Researcher: The target is a DUF4873 domain-containing protein from Saccharothrix sp. NRRL B-16348, possibly just one domain of it, and the binder is a 91-residue minibinder.

Target: MGSYQGPAVIEVEGMSEVPVTASLTARTVGGRVDWSGAIAAVAGEDQVRLLNMRQGRLRLPGNEGEAAEFLVTGTSGPGAAGRPVGRFDIVGNGSLPPF

Starting binder: NNSSSEEELSIKKAVKALIEFIEELRKEFEKFGLDSYPVYRELIELLDFLKNNPINEDNWDEALRRAKRIVDKFHELKERKERRRRRNNNQ

Co-folded model of the target and the binder:
């Protein structure tokens, strides 16, 4: 099981690259690797640009491989009002963890 | 080290961007014939709130959450309507 907390960049169709902070976890269960976590835009304007995001690709600094595909699972969690600004829950979309 | 000044300017830019986003989303609701759903009123109320109230760090999170809820509902309704159209066309 691995984790990553730090800067990242996301790629969304029709949009320039967006810098984010990411908090990601990967788990190996039954020989399969799943990953999930949260991303947050750094700037308020970018937070708005991501409102319509349903999926994208995530790239981490120093990762020379392909960007990892993800799906947005929404803002589900205990009390939406208690979540950080511009934080989006994501899960890997059949891709390997980018870390 | 003008964090307070830059954050205040950043919030003003973010609010402007959010208003523009919500105005475009309003057009999408109308384009897809979804303006009769209750969430369309939520959109209008949010737009009014953003235009007529000071927005700062204390209420930005809530404004963004309201916007996200509206976006998610829009996509849900649009997908539901498109599925119905495809079923009808295939029969």
């Amino acid at each position: 099981m691995g984790s990553y907390q730090g800067p990242a960049v996301i790629e969304v169709e029709g949009m320039s690259e967006v810098p984010v902070t990411a908090s990601l976890t990967a788990r190996t269960v039954g020989g399969r690797v799943d990953w999930s976590g949260a991303i947050a835009a750094v700037a308020g304007e970018d937070q708005v640009r991501l409102l319509n995001m349903r999926q994208g690709r995530l790239r981490l600094p120093g990762n020379e491989g392909e960007a990892a595909e993800f799906l947005v699972t929404g803002t589900s969690g205990p009390g939406a009002a208690g979540r950080p600004v511009g934080r989006f829950d994501i899960v890997g979309n059949g891709s390997l963890p980018p870390f | 080290n003008n964090s307070s000044s830059e954050e205040e300017l950043s919030i003003k830019k973010a609010v402007k961007a959010l208003i523009e986003f919500i105005e475009e989303l309003r057009k999408e609701f109308e384009k897809f014939g979804l303006d009769s759903y209750p969430v369309y009123r939520e959109l209008i109320e949010l737009l009014d709130f953003l235009k007529n109230n000071p927005i700062n760090e204390d209420n930005w999170d809530e404004a963004l959450r309201r916007a996200k809820r509206i976006v998610d509902k829009f996509h849900e309704l649009k997908e539901r309507k498109e599925r119905r159209r495809r079923r009808n066309n295939n029969q």

What is the site like?

Modeller: All structures and effects here are predicted by computation, not measured. The site includes a target helix carrying Glu45, Gln47, Val48 and Leu51, loop residues Asn52, Arg54 and Val85, and strand residues Thr75 and Phe88. The binder meets it with helix 1, including Ala17 and Phe21, and helix 3, including Trp60, Leu64, Lys68 and His75.

Researcher: What does L25K/D72E do to the starting design?

Modeller: Computed binding is essentially unchanged, so neither mutation is kept. Lys25, on helix 1, hydrogen-bonds to target Asn52, and the longer Glu72, on helix 3, reaches target Thr75. But binder His75 loses its own bond to Asn52, which may cancel any gain.

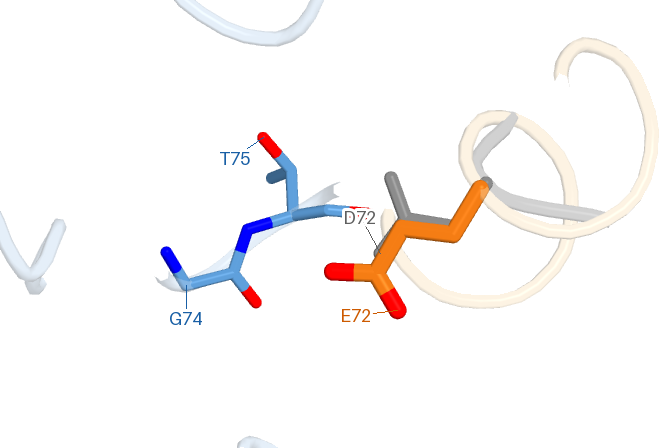
D72E near target Gly74 and Thr75, with the old binder laid onto the new pose, the old side chain gray, the new orange and target residues blue. Dashes in these pictures mark polar contacts in a single prediction; the text counts only contacts that most of the models share.

Researcher: And L18N/F21L/R65Y?

Modeller: Computed binding goes down, and the start remains the running best. Binder Phe21 spans target Val48, Leu51 and Asn52, whereas leucine reaches only Leu51. Asn18 puts a polar group against Val48, probably a poor match. Tyr65 shifts from target Ala80 to Pro84, and binder Trp60 loses its hydrogen bond to target Gln47.

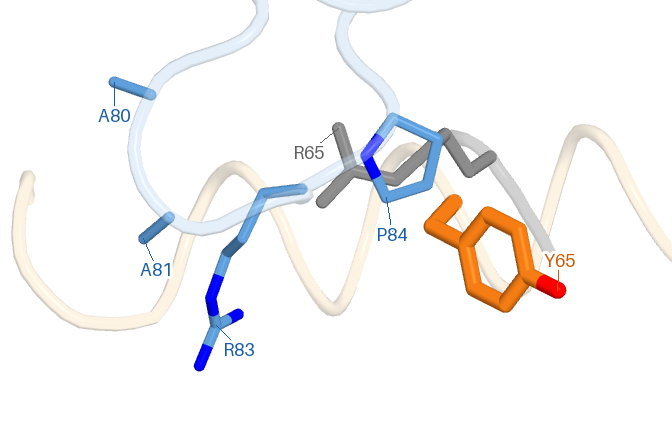
R65Y with target Ala80, Arg83 and Pro84.

Researcher: What about A17M/D72E/E79D?

Modeller: Computed binding goes up, making this the running best. Binder Ala17 touches only target Val48, while the long, flexible methionine also lies against Glu45 and Arg49. Asp79, on helix 3, forms a new salt bridge with target Arg54. Either could explain the gain; Glu72 has no steady contact here.

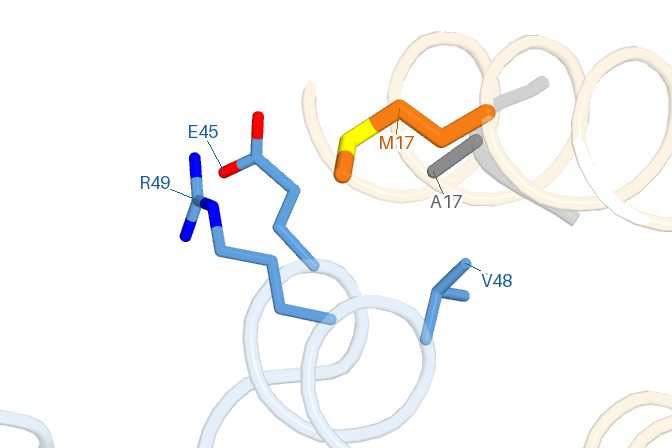
A17M with target Glu45, Val48 and Arg49.

Researcher: From there, how does M17Y/R65Q/K68V fare?

Modeller: It sends computed binding sharply down and is discarded. Tyr17 keeps methionine's partners, and Gln65 bonds to the backbone of target Arg83. However, binder Lys68 rests on target Leu51 and Phe88 and hydrogen-bonds to the Arg87 backbone, while the short, nonpolar valine only grazes the surface. That loss probably matters, as may the broken salt bridge from binder Asp79.

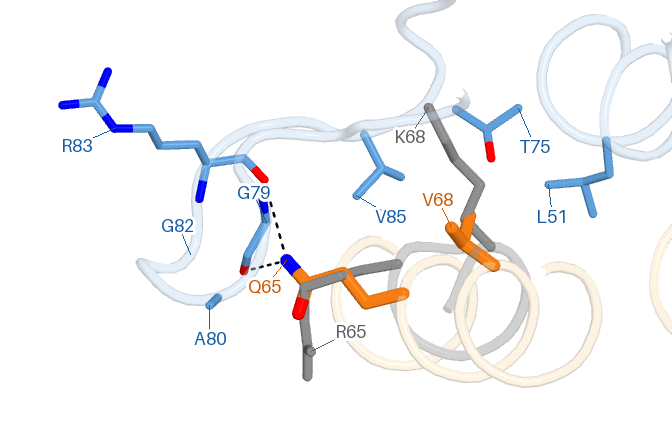
R65Q and K68V with target Leu51, Thr75, Arg83 and Val85.

Researcher: What happens with M17A/R65L/K68Q?

Modeller: Computed binding falls, so the running best stands. Ala17 gives up target Glu45 and Arg49. Gln68 retains target Leu51 but loses Phe88 and the Arg87 backbone bond. Leu65 settles against target Val85, apparently too little to compensate.

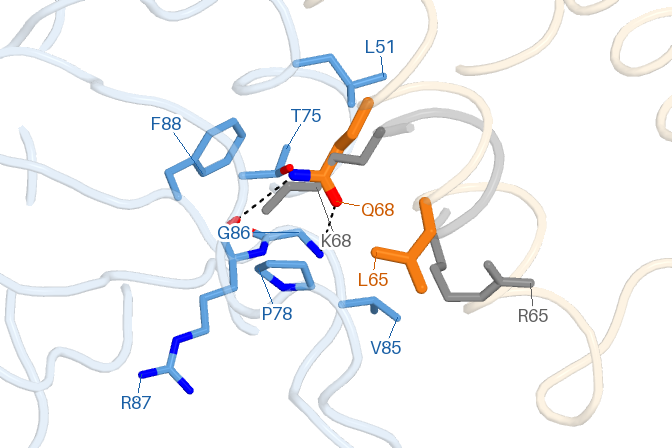
K68Q and R65L with target Leu51, Val85, Arg87 and Phe88.

Researcher: And M17A/L18K/H75I?

Modeller: Computed binding drops steeply, and the variant is set aside. Its placement is too uncertain to read contacts from. The mutations shorten binder residue 17, put a charge where Leu18 meets hydrophobic target Val48, and remove the group with which binder His75 hydrogen-bonds to target Asn52. Any of these could contribute.

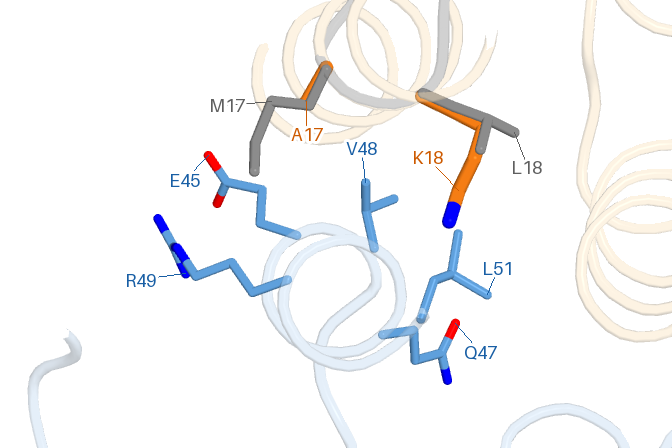
M17A and L18K near target Glu45, Val48 and Arg49, with the variant laid onto the earlier design's pose.

Researcher: What does L64I/K68Q/H75Q do?

Modeller: It raises computed binding and becomes the running best. Gln68 now hydrogen-bonds to the backbone of target Gly86 and Arg87, a natural role for an amide, and binder Glu72 bonds to target Thr75. These gains may outweigh Ile64 leaving target Leu51 and Gln75 only brushing target Asn52 and Arg54. K68Q also appears in a variant that loses ground, so its surroundings seem to matter.

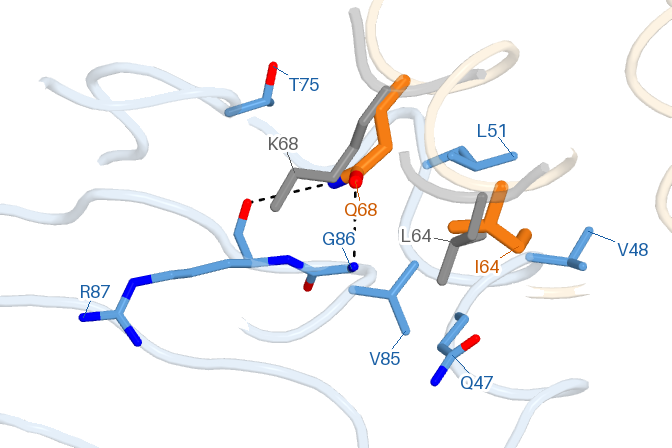
K68Q and L64I with target Gln47, Leu51, Val85, Gly86 and Arg87.

Researcher: How about D61M/E72L on that design?

Modeller: Down goes computed binding, and neither mutation stays. Binder Glu72 hydrogen-bonds to target Thr75 and Ser76; leucine cannot, and merely rests on Gly74. Met61, on helix 3, touches target Val85 as aspartate does, but binder Ile64 loses that contact.

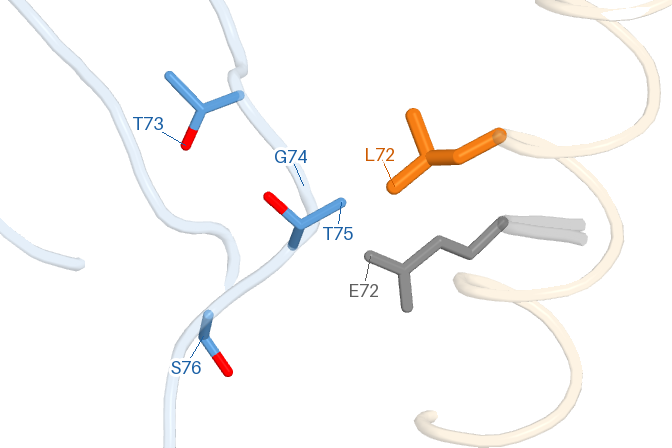
E72L with target Gly74, Thr75 and Ser76.

Researcher: And M17N/V71S?

Modeller: Computed binding goes down a long way, leaving the running best in place. No reliable arrangement of the complex emerges. Binder Met17 covers target Val48 and its neighbours, and binder Val71, on helix 3, sits against target Leu51. Small polar replacements plausibly strip nonpolar cover from both spots.

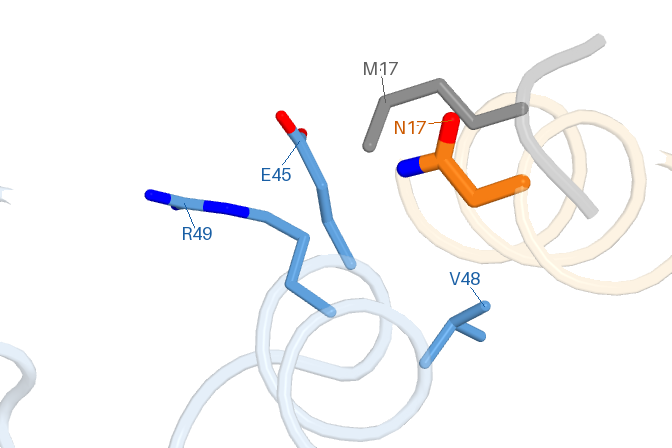
M17N with target Glu45, Val48 and Arg49.

Researcher: What comes of A14K/F21K/E72L?

Modeller: The result is lower computed binding, so it is not kept. Lys21 touches target Val48 instead of Leu51 and Asn52, and a charged chain is probably a poor substitute for the ring. Lys14, on helix 1, moves from target Glu45 to Gly44 without forming a salt bridge. Leu72 again forfeits the bonds to target Thr75 and Ser76.

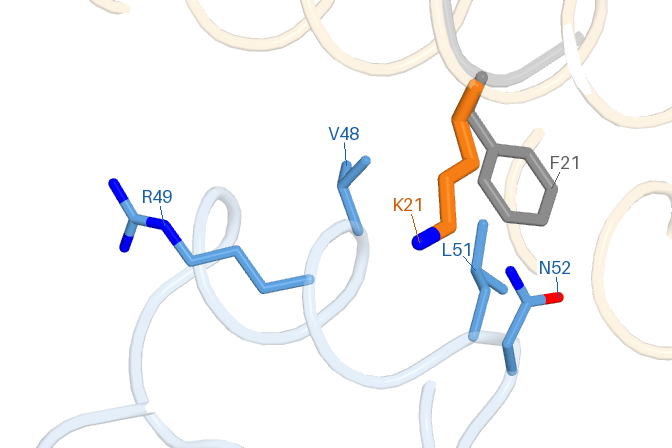
F21K with target Val48, Leu51 and Asn52.

Researcher: What about L25K/Q75H?

Modeller: Computed binding rises, and both mutations join the running best. Lys25 hydrogen-bonds to target Asn52, where leucine has no steady contact. The restored His75 ring lies against target Asn52 and Arg54, which glutamine only skims. L25K brings no net gain in its earlier pairing, so it cannot take the credit alone.

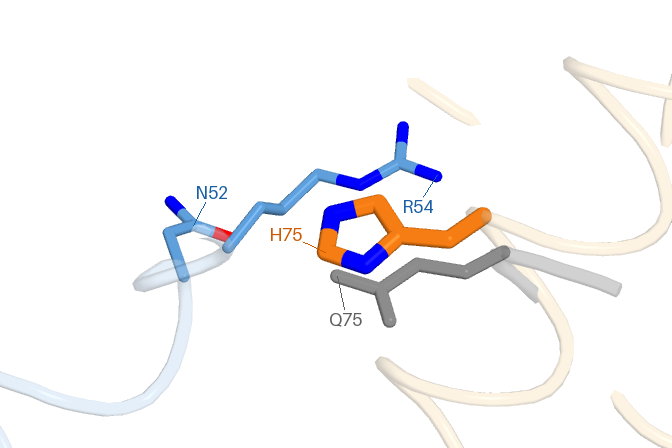
Q75H with target Asn52 and Arg54.

Researcher: And D61A/E62Q?

Modeller: This pair lifts computed binding and is carried forward, though the contacts do not explain why. Ala61 hardly reaches target Val85, and Gln62 has no steady partner. Binder Val71 gains contact with target Leu51, while binder Gln68 loses its bond to target Gly86. Removing two negative charges from helix 3 might help indirectly.

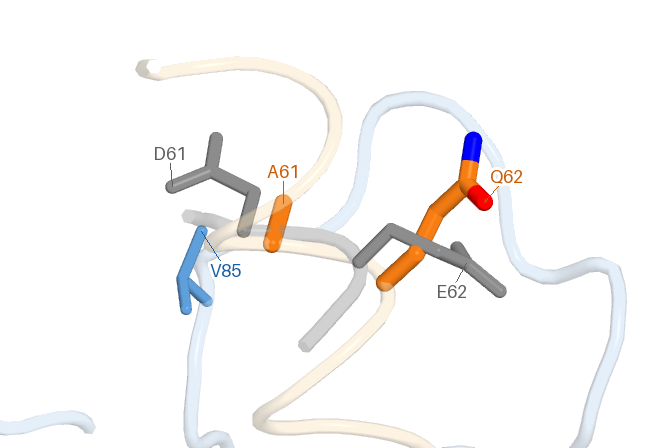
D61A and E62Q with target Val85.

Researcher: How does R65L/Q68R/N88G compare with that?

Modeller: Computed binding goes down, so the running best holds. Leu65 loses arginine's hydrogen bond to the backbone of target Arg83. Arg68 bonds to the backbone of target Leu51 and Met53 instead of Arg87. Binder Ile64 and Val71 also lose nonpolar contacts, suggesting that helix 3 sits less snugly. Binder position 88 has no steady contact either way.

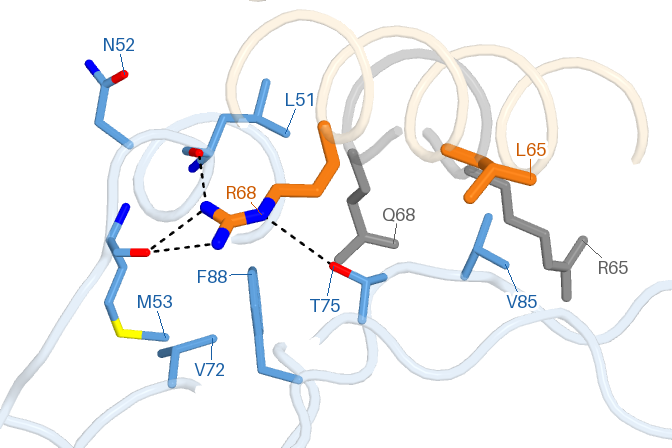
Q68R and R65L with target Leu51, Met53, Thr75, Val85 and Phe88.

Researcher: What does F21Y/Q68H/E72D give?

Modeller: A decline in computed binding, and nothing is retained. Tyr21 gains a hydrogen bond to target Asn52, but binder Lys25 and His75 lose their contacts with it, perhaps through competition. His68 lies against target Leu51, Thr75 and Phe88 without the Arg87 backbone bond. Asp72 still bonds to target Thr75.

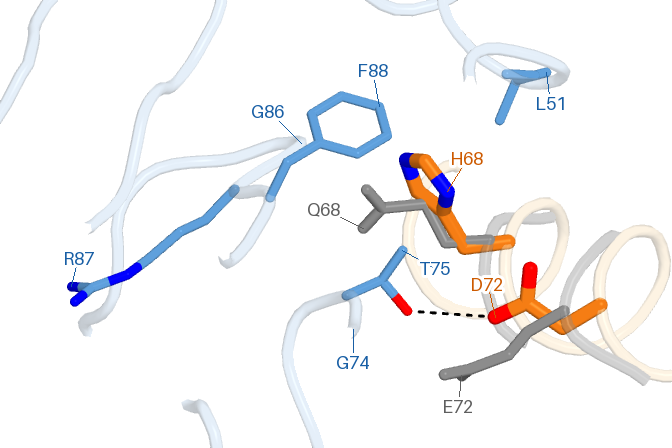
Q68H and E72D with target Leu51, Thr75, Arg87 and Phe88.

Researcher: And M17F/E72V?

Modeller: Computed binding slips below the running best, which stays. Phe17 keeps target Glu45 and Val48 but misses Arg49, and Val72 cannot hydrogen-bond to target Thr75. Both losses are plausible causes, and this variant does not separate them.

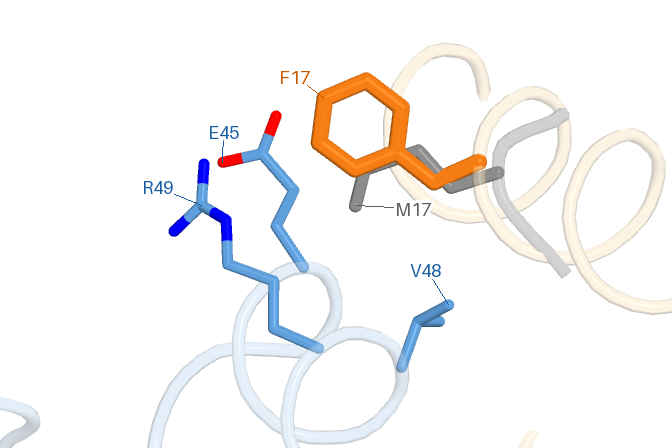
M17F with target Glu45, Val48 and Arg49.

Researcher: What about K25S/I64L?

Modeller: Computed binding goes down, so both are dropped. Ser25 seems too short to keep lysine's bond to target Asn52, although binder His75 now bonds there. Leu64 adds contact with target Leu51 and Gly86, but binder Val71 loses Leu51. A residue that touches more of the target does not necessarily improve the whole design.

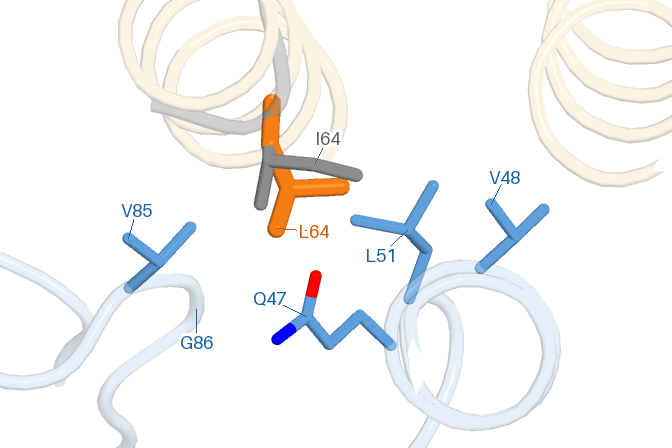
I64L with target Gln47, Leu51, Val85 and Gly86.

Researcher: How does R65I/E72D do?

Modeller: It lowers computed binding and is not adopted. Ile65 rests on target Pro84 but cannot bond to the Arg83 backbone. Asp72 keeps the bond to target Thr75, yet binder Asp79 loses its salt bridge to target Arg54, and binder Val71 leaves target Leu51. The shorter acid may shift helix 3, though its effect is not isolated.

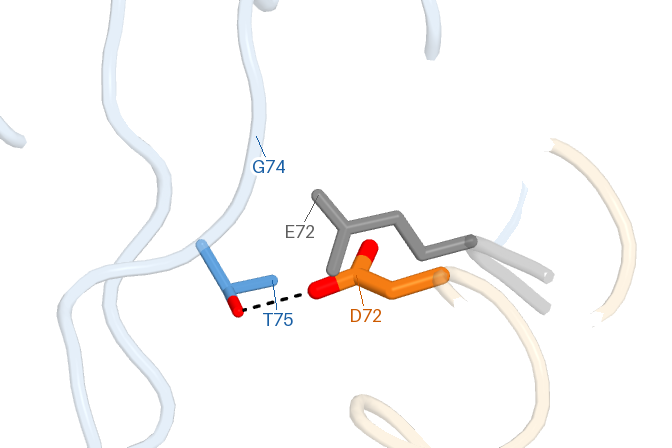
E72D with target Gly74 and Thr75.

Researcher: And S5P/K13R?

Modeller: Computed binding holds about level, and the running best is unchanged. Arg13, on helix 1, makes the same salt bridge to target Glu45 as lysine, so either positive side chain seems to serve. Binder position 5 has no steady target contact as serine or proline.

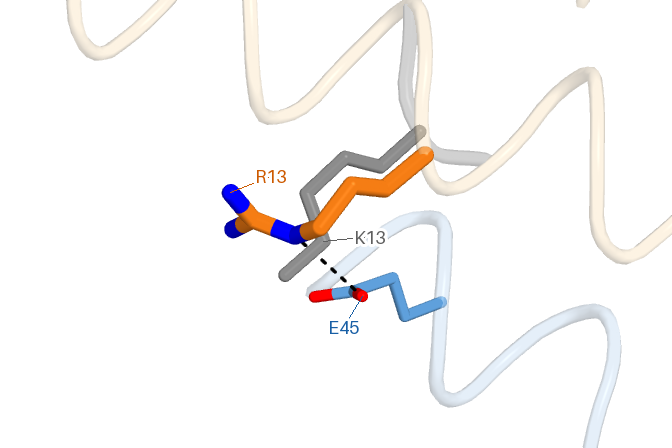
K13R with target Glu45.

Researcher: Which design comes out best overall?

Modeller: The one carrying A17M/L25K/D61A/E62Q/L64I/K68Q/D72E/E79D. Its computed binding is far above the start's, and its interface is predicted with confidence.

Best design: NNSSSEEELSIKKAVKMLIEFIEEKRKEFEKFGLDSYPVYRELIELLDFLKNNPINEDNWAQAIRRAQRIVEKFHELKDRKERRRRRNNNQ

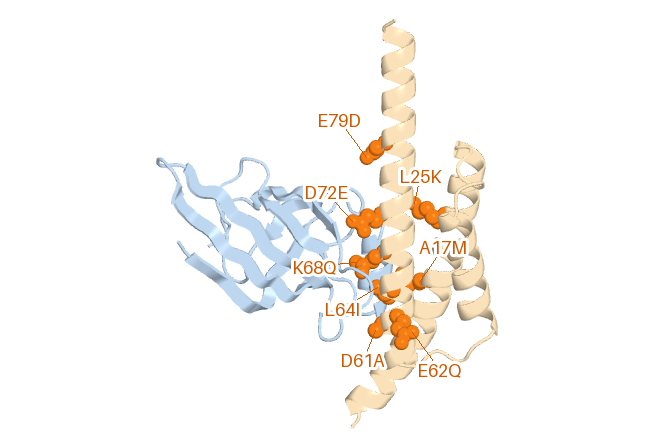
The whole final complex, with the target pale blue, the binder pale orange and side chains that differ from the start as orange spheres.

Researcher: So what does this target want from a binder?

Modeller: The predictions favor nonpolar cover over its helix and the neighbouring Val85. Binder Met17, Leu18 and Trp60 meet target Val48, binder Phe21, Ala67 and Val71 meet target Leu51, and binder Ile64 meets target Gln47 and Val85.

Around that core, they favor polar side chains with enough reach. Binder Arg65 and Gln68 bond to the backbone of target Arg83 and Arg87, and binder Glu72 bonds to target Thr75. Binder Lys25 and His75 engage target Asn52. Salt bridges join lysine or arginine at binder position 13 to target Glu45, and binder Asp79 to target Arg54.

They disfavor small or polar replacements at binder positions 17, 18, 21 and 71, rings in place of Met17, and nonpolar side chains at 65, 68 and 72. Since mutations always come in groups here, these are patterns across variants rather than proven effects of single residues.